Client: The target is a CHC2-type zinc finger domain-containing protein from a Gammaproteobacteria bacterium, possibly just one domain of it. My binder is a nanobody, numbered sequentially along its chain.

Target: MSLAPIPQEFINELLARVDIVQLIDARVPLRKKGKNYIACCPFHAEKTPSFTVTPEKQFYYCFGCSVGGNALSFLMEYEKLSFVEAVYTSSATSKTSRI

Starting nanobody: QVQLQESGGGLVQAGGSLRLSCAASGGTSGIDVMGWFRQAPGKEREFVAASNKSAGYTYYADSVRGRFTISRDNAKNTVYLEMNSLKPEDTAVYYCAAGNPLASRPKDPRSYDFWGQGTQVTVSS

This is the structural model for those sequences.
Amino acid sequence: MSLAPIPQEFINELLARVDIVQLIDARVPLRKKGKNYIACCPFHAEKTPSFTVTPEKQFYYCFGCSVGGNALSFLMEYEKLSFVEAVYTSSATSKTSRI
Amino acid sequence: QVQLQESGGGLVQAGGSLRLSCAASGGTSGIDVMGWFRQAPGKEREFVAASNKSAGYTYYADSVRGRFTISRDNAKNTVYLEMNSLKPEDTAVYYCAAGNPLASRPKDPRSYDFWGQGTQVTVSS
């Protein structure tokens, strides 16, 4: 089941086509707060929102449990996907985006 | 293979400062997060600080926040730890670590694939 190392440039190209805010909001309802979006963290229990999504950086971060990452790492954590599964899932999300 | 080389450790008096460096070499294109862990004798390795390349985010253990500053030079694949206001409890072997862009828990040592040999920091009272 091992795959050859995936080139960083392929990952960069894939992430450039995905909006992390849209991808996360489809799974965890986000509320806008200033330039960022917030929610209660899906990765640990809390009542005060500390899960932050930053559109400018295309990155999420939880101030409560310190989990964070890009869109692919979010899919891997949230949906318990392997890297390959997350790549396919993010590509399908891109196909469903409309401009 | 990715290789990490720490430098800058040593002996310093309490209240003093040190700067650690860690240079990554050998296939570094897949590295995103770089950080520092430390281990005192008889204790578990603990997180100190980390920085990722892709978003420029920095992470600190509560025990060092405000005293330590992590920075990096992405052109050299090098991470630095500026340690100020050092205390005897900061005495430990400091290890550089590196992980890929899918590492989502930078405070967890399991998020890191590559480790340096460590550099000793000793803070005398």

Where is the site?

Consultant: It spans target strands carrying Phe59, Tyr61 and Ser66 to Gly68, and helices carrying Ile11, Met76, Glu77 and Phe83. The nanobody's CDR2 loop lies against the strands, while CDR3 reaches both strands and helices. All structures and binding effects here are computed, not measured.

Client: What happens with T58S, Y59S and P101F together?

Consultant: Predicted binding is improved. In CDR3, Pro101 only grazes the target, whereas Phe101 packs against target Ile11 and Leu15 and makes a backbone hydrogen bond to Asn70. In CDR2, Ser58 gains a backbone hydrogen bond to target Tyr61, though Ser59 gives up most of the tyrosine's contact there. An aromatic ring plausibly suits the greasy helical patch, but no edit is isolated. This mutant becomes the baseline.

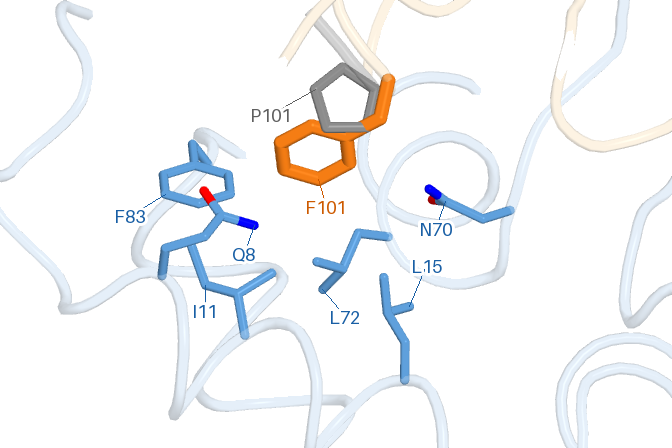
P101F near target Gln8, Ile11, Leu15, Asn70 and Phe83, with the old side chain gray, the new one orange and target residues blue. These views use one predicted model apiece and draw its polar contacts as dashes; the text goes by what most predictions agree on, which may be fewer bonds.

Client: What about S29T?

Consultant: It is predicted to weaken binding, so Ser29 stays. Neither side chain at this CDR1 position touches the target steadily, and the contacts offer no explanation.

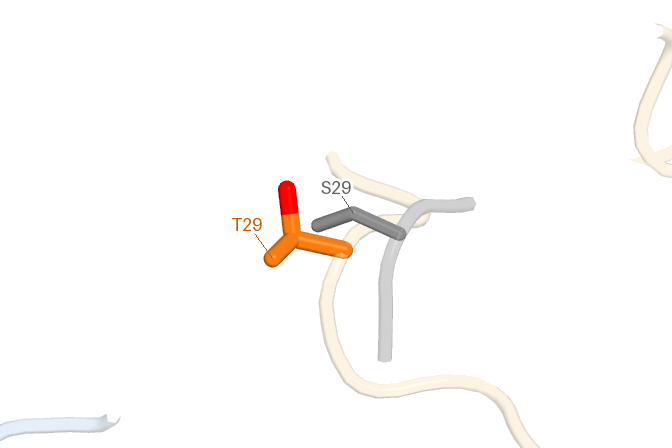
S29T, with no target residue close enough to draw.

Client: And S59L, S104Y and K107Q?

Consultant: The calculation strongly disfavors them and finds no reliable bound arrangement. In the baseline's CDR3, Ser104 hydrogen-bonds to target Glu77 and Gly68, and Lys107 rests on target Ser66. A bulky tyrosine may crowd that spot, but the other edits, including the one at barely engaged Ser59, could contribute.

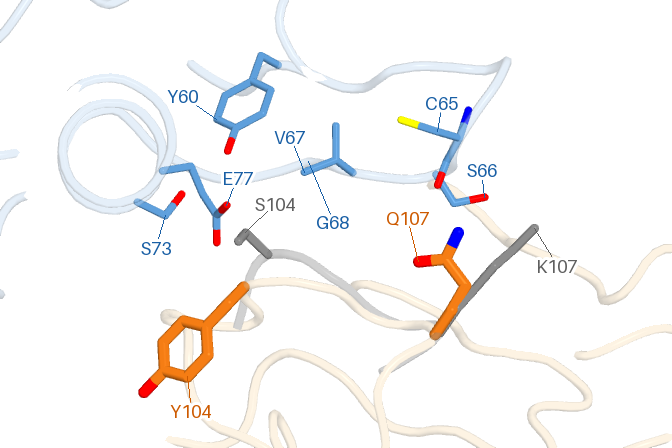
S104Y and K107Q laid onto the earlier design's pose, near target Ser66, Val67, Gly68 and Glu77.

Client: How does Y57F fare?

Consultant: Predicted binding is greatly reduced, and the placement becomes uncertain. The nanobody's Tyr57, in CDR2, packs against target Phe59, Tyr61 and Phe63 and hydrogen-bonds to Thr54. Phenylalanine keeps the ring but lacks the hydroxyl, suggesting that this baseline relies on that bond.

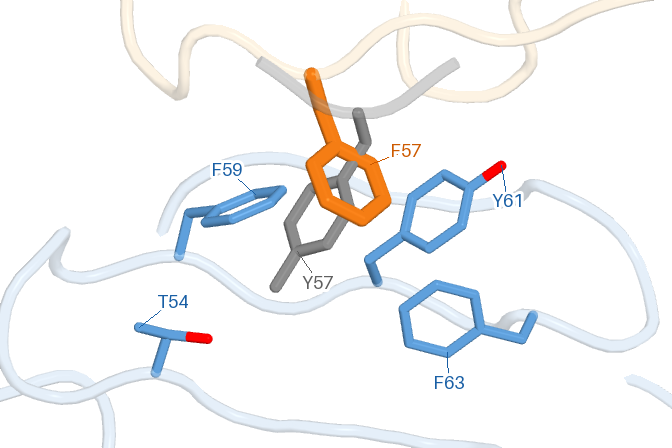
Y57F beside target Thr54, Phe59, Tyr61 and Phe63.

Client: What does S104N do?

Consultant: It is predicted to be very harmful, leaving no trustworthy model of the complex. Asparagine is polar too, but its larger amide may be unable to reproduce serine's hydrogen bond to target Glu77 while the backbone stays paired with Gly68.

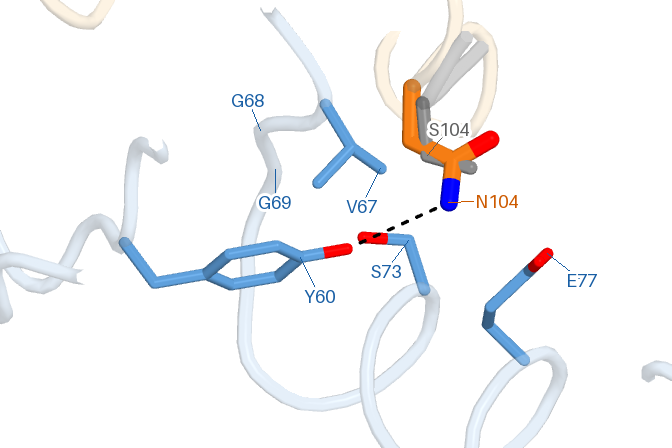
S104N near target Val67, Gly68, Ser73 and Glu77.

Client: Suppose we combine N52V, L102I and R105L.

Consultant: That is predicted to weaken binding sharply, with no dependable docking. In the baseline, CDR2's Asn52 lies on target Phe59, while CDR3's Leu102 packs against target Met76 and Phe83, and Arg105 forms a salt bridge with target Glu77. Leucine cannot replace that positive charge, a plausible cost, though the blame cannot be assigned to one edit.

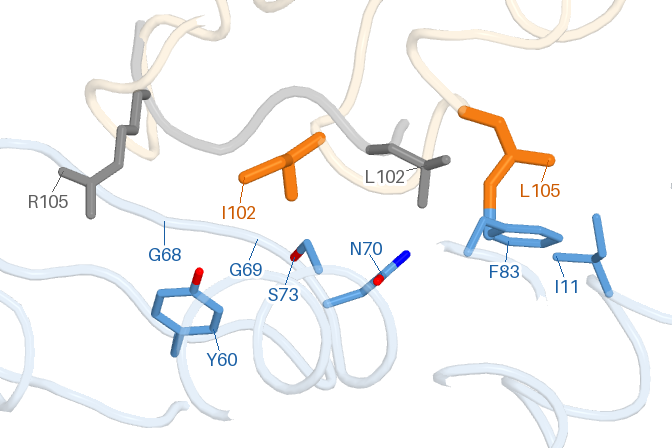
L102I and R105L near target Ile11, Gly68, Asn70, Ser73 and Phe83.

Client: How about Y57F, S59W and S104I together?

Consultant: They are predicted to strengthen binding, and all three enter the baseline. Where Ser59 hardly reached, Trp59 covers target Phe59, Tyr61 and Ser66 and hydrogen-bonds to the Ser66 backbone. Ile104 loses serine's hydrogen bond to target Glu77, but packs against Val67, Gly68 and Glu77 and keeps the backbone pairing with Gly68. Phe57 stays on target Phe59 and Tyr61 without the Thr54 bond.

Y57F alone is strongly disfavored, so context matters: the added nonpolar packing may make the hydroxyl dispensable.

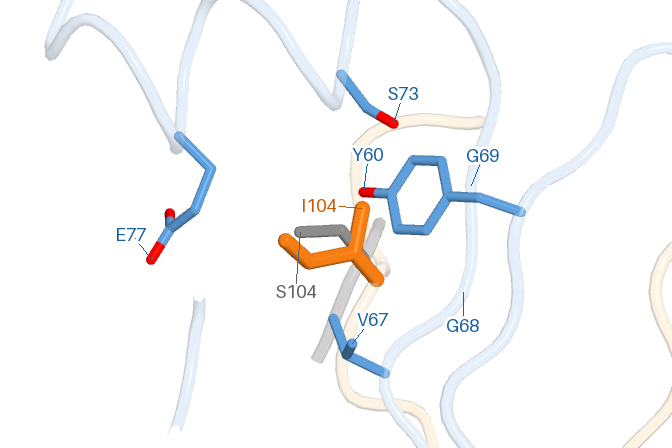
S104I near target Tyr60, Val67, Gly68 and Glu77.

Client: What follows from S58T, W59Y and I104S?

Consultant: Predicted binding is much reduced. Ser104 regains its hydrogen bond to target Glu77 but loses isoleucine's packing on Val67. Tyr59 contacts only target Tyr61, dropping tryptophan's hold on Phe59 and Ser66. Nanobody position 58 has no steady contact either way. The lost coverage of the strands probably outweighs the recovered polar bond, and the baseline stands.

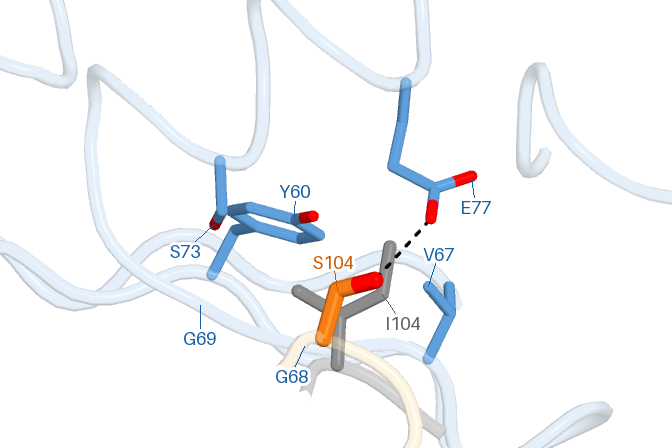
I104S near target Tyr60, Val67, Gly68 and Glu77.

Client: And G30R?

Consultant: The calculation favors it, and it joins the baseline. In CDR1, Gly30 only brushes target Gln8, while Arg30 hydrogen-bonds to Gln8 and to the backbone of Ile6. Its long side chain and hydrogen-bond donors apparently reach polar groups that glycine cannot.

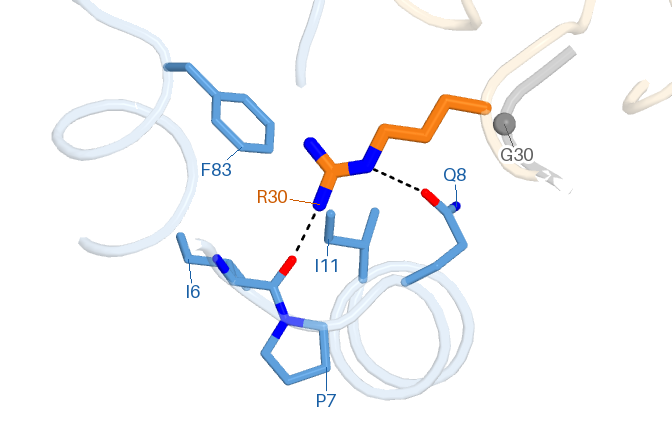
G30R near target Ile6, Pro7, Gln8, Ile11 and Phe83.

Client: What about F57I, W59Y and K107P?

Consultant: Together they are predicted to be very harmful, and the nanobody has no credible placement. They remove the Phe57 ring from target Phe59 and Tyr61, shrink Trp59, and replace Lys107, which hydrogen-bonds to target Ser66. Proline cannot donate such a bond and also constrains the loop. Any of these could matter.

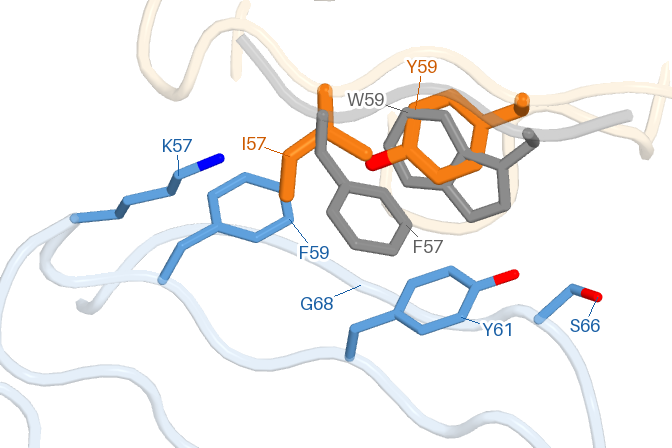
W59Y and F57I near target Lys57, Phe59, Tyr61, Ser66 and Gly68.

Client: How does I104V compare?

Consultant: It is predicted to weaken binding greatly, with no convincing complex. Ile104 fits against target Val67, Gly68 and Glu77. Valine is only one carbon smaller, but may offer neither isoleucine's full packing nor the hydrogen bond that serine makes in earlier baselines.

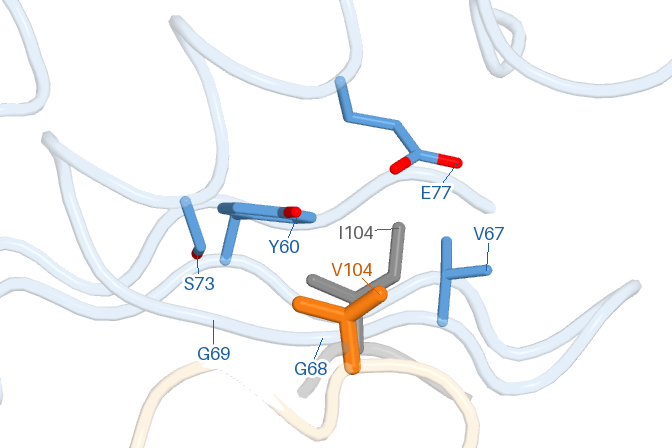
I104V near target Tyr60, Val67, Gly68 and Glu77.

Client: What is the effect of K107F?

Consultant: Predicted binding is heavily reduced, and the docking is unreliable. Lys107 both packs against and hydrogen-bonds to target Ser66. A rigid, nonpolar ring cannot supply that bond and probably suits this polar spot poorly.

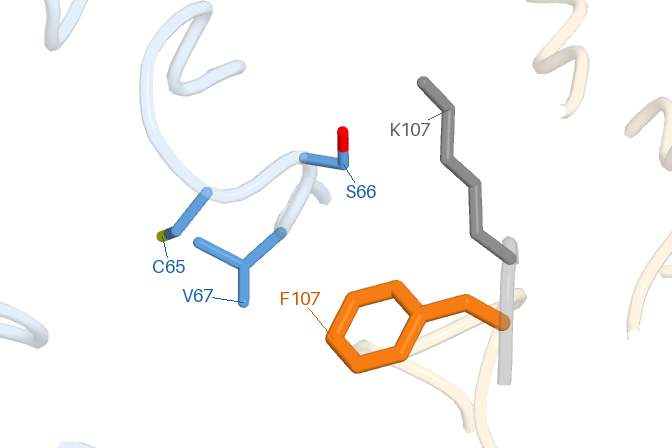
K107F beside target Cys65, Ser66 and Val67.

Client: And L102N?

Consultant: It is strongly disfavored by the calculation. Leu102 packs against target Met76 and Phe83, while Asn102 keeps only Met76. Some contacts appear elsewhere, but Arg30 loses its bond to the target's Ile6 backbone. The likely problem is a polar amide on a hydrophobic patch.

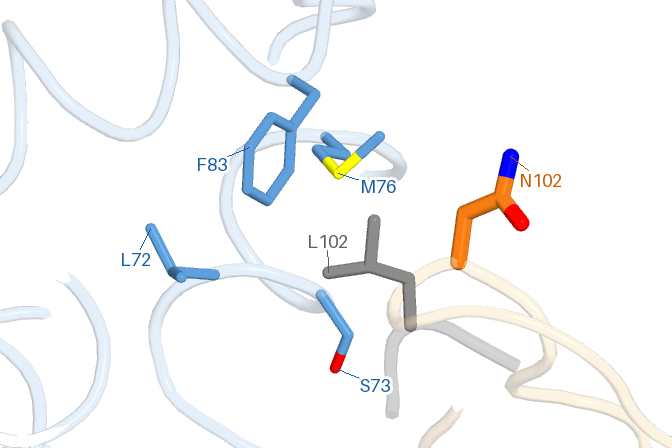
L102N near target Leu72, Ser73, Met76 and Phe83.

Client: What does F57I do by itself?

Consultant: It is predicted to be very harmful. Ile57 still touches target Phe59 and Tyr61, although nanobody Ile104 loses its packing on target Val67. Those contacts explain little of so large a drop; a flat ring may simply fit the target's aromatics better than a branched chain.

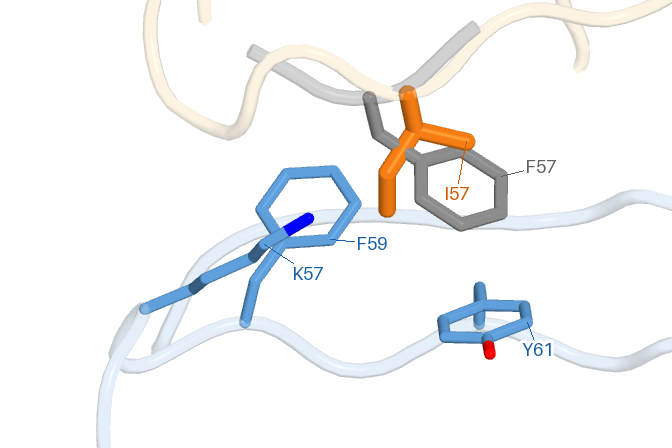
F57I beside target Lys57, Phe59 and Tyr61.

Client: Consider G56I, W59Y and F101T.

Consultant: Predicted binding is far lower, with no well-defined bound position. In CDR2, Gly56 only skims target Lys57, and isoleucine adds bulk where the loop may need flexibility. Tyrosine offers less surface than Trp59, and threonine is probably too small to span target Ile11 and Phe83 as Phe101 does. Their separate effects are unknown.

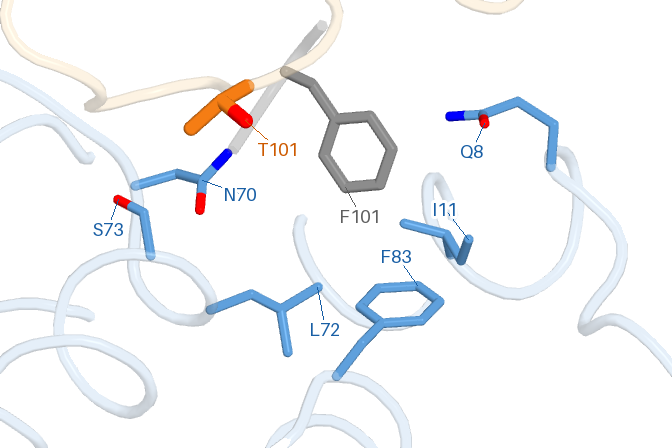
F101T laid onto the earlier design's pose, near target Gln8, Ile11, Asn70, Leu72 and Phe83.

Client: How about N100S?

Consultant: It is predicted to be helpful and is carried into the baseline. Neither Asn100 nor Ser100 makes steady contact with the target, so the interface does not explain the gain. An effect on the shape of CDR3 is only a guess.

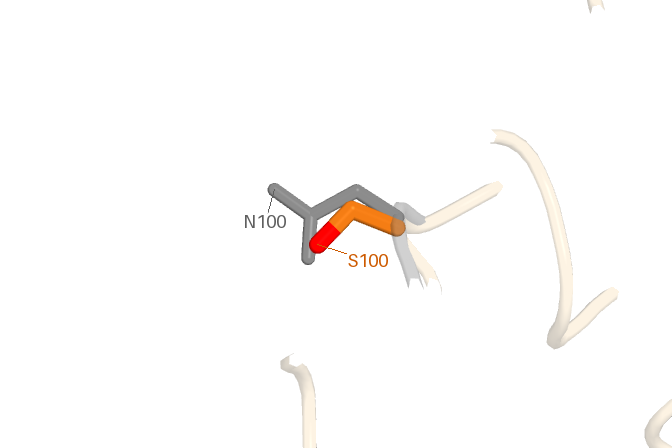
N100S, with no target residue near enough to show.

Client: What happens with F57D, F101Y and L102S?

Consultant: The calculation disfavors them heavily and cannot place the nanobody with confidence. Each makes a hydrophobic contact more polar: aspartate brings charge where Phe57 meets target Phe59 and Tyr61, tyrosine adds a hydroxyl near target Ile11 and Phe83, and serine removes leucine's bulk from target Met76 and Phe83. That shared mismatch is the likely cause.

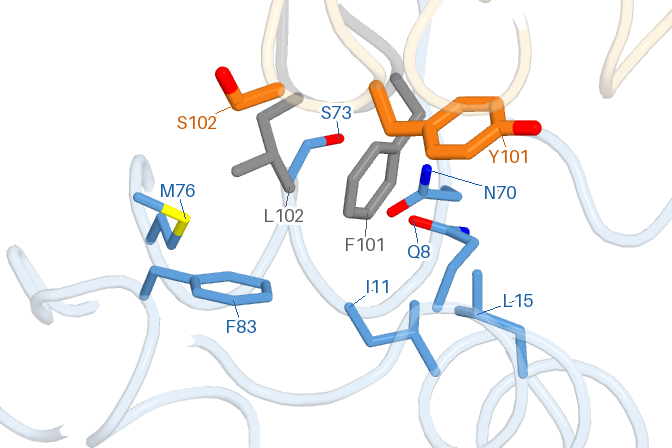
F101Y and L102S laid onto the earlier design's pose, near target Ile11, Leu15, Asn70, Met76 and Phe83.

Client: And F57L, L102W and R105H?

Consultant: They are predicted to weaken binding severely, again without a reliable complex. Leucine removes the ring facing target Phe59 and Tyr61, tryptophan may overfill the space beside target Met76 and Phe83, and the shorter, mostly neutral histidine is unlikely to preserve arginine's salt bridge to target Glu77. No single edit is isolated.

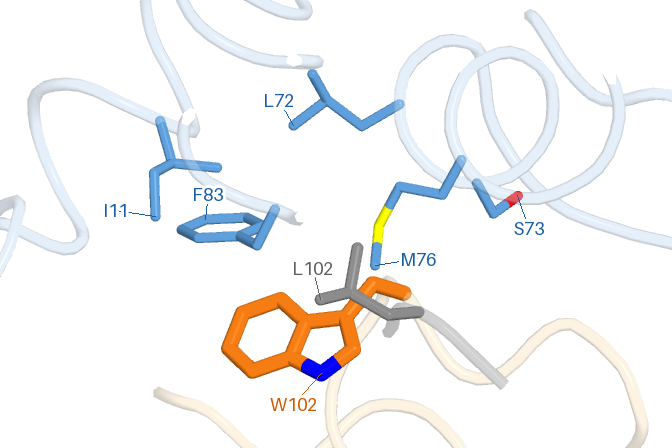
L102W near target Ile11, Leu72, Ser73, Met76 and Phe83.

Client: Which design comes out best overall?

Consultant: The baseline that includes N100S. Relative to the start, it carries G30R, Y57F, T58S, Y59W, N100S, P101F and S104I. Its predicted binding is greatly improved, and its interface is modelled with confidence.

Final nanobody: QVQLQESGGGLVQAGGSLRLSCAASGGTSRIDVMGWFRQAPGKEREFVAASNKSAGFSWYADSVRGRFTISRDNAKNTVYLEMNSLKPEDTAVYYCAAGSFLAIRPKDPRSYDFWGQGTQVTVSS

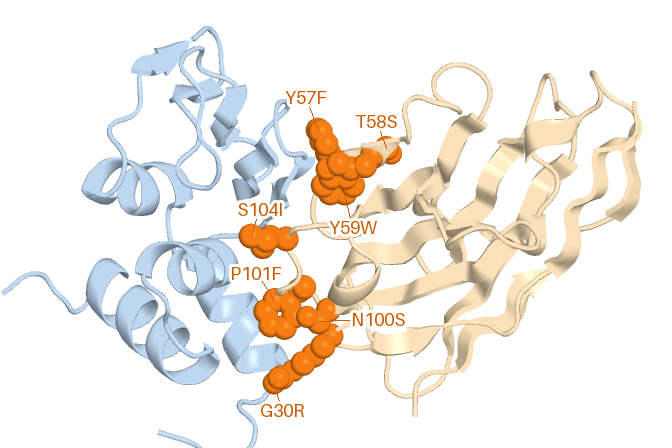
The whole final complex, with the target pale blue, the binder pale orange and side chains that differ from the start as orange spheres.

Client: So what does this target want from a binder?

Consultant: The predictions favor nonpolar packing on two patches, bordered by polar bonds. On the strands, they favor aromatic rings at nanobody positions 57 and 59, phenylalanine and tryptophan in the best design, over target Phe59, Tyr61 and Ser66. On the helices, they favor nanobody Phe101 and Leu102 against target Ile11, Met76 and Phe83. Between these, nanobody Ile104 packs on target Val67 while its backbone pairs with Gly68.

Around the edges, the favored design pairs nanobody Arg30 with target Ile6 and Gln8, Ala55 with Lys57, Arg105 with Glu77, and Lys107 with Ser66. The calculation also prefers serine at nanobody positions 29 and 100, for reasons the contacts do not reveal. The support for Trp59, Phe101 and Arg105 comes only from combined edits.

The predictions argue against isoleucine at nanobody position 57, asparagine at 102, valine or asparagine at 104, and phenylalanine at 107. They also disfavor removing the Tyr57 hydroxyl on its own, a loss tolerated here in the company of Trp59 and Ile104.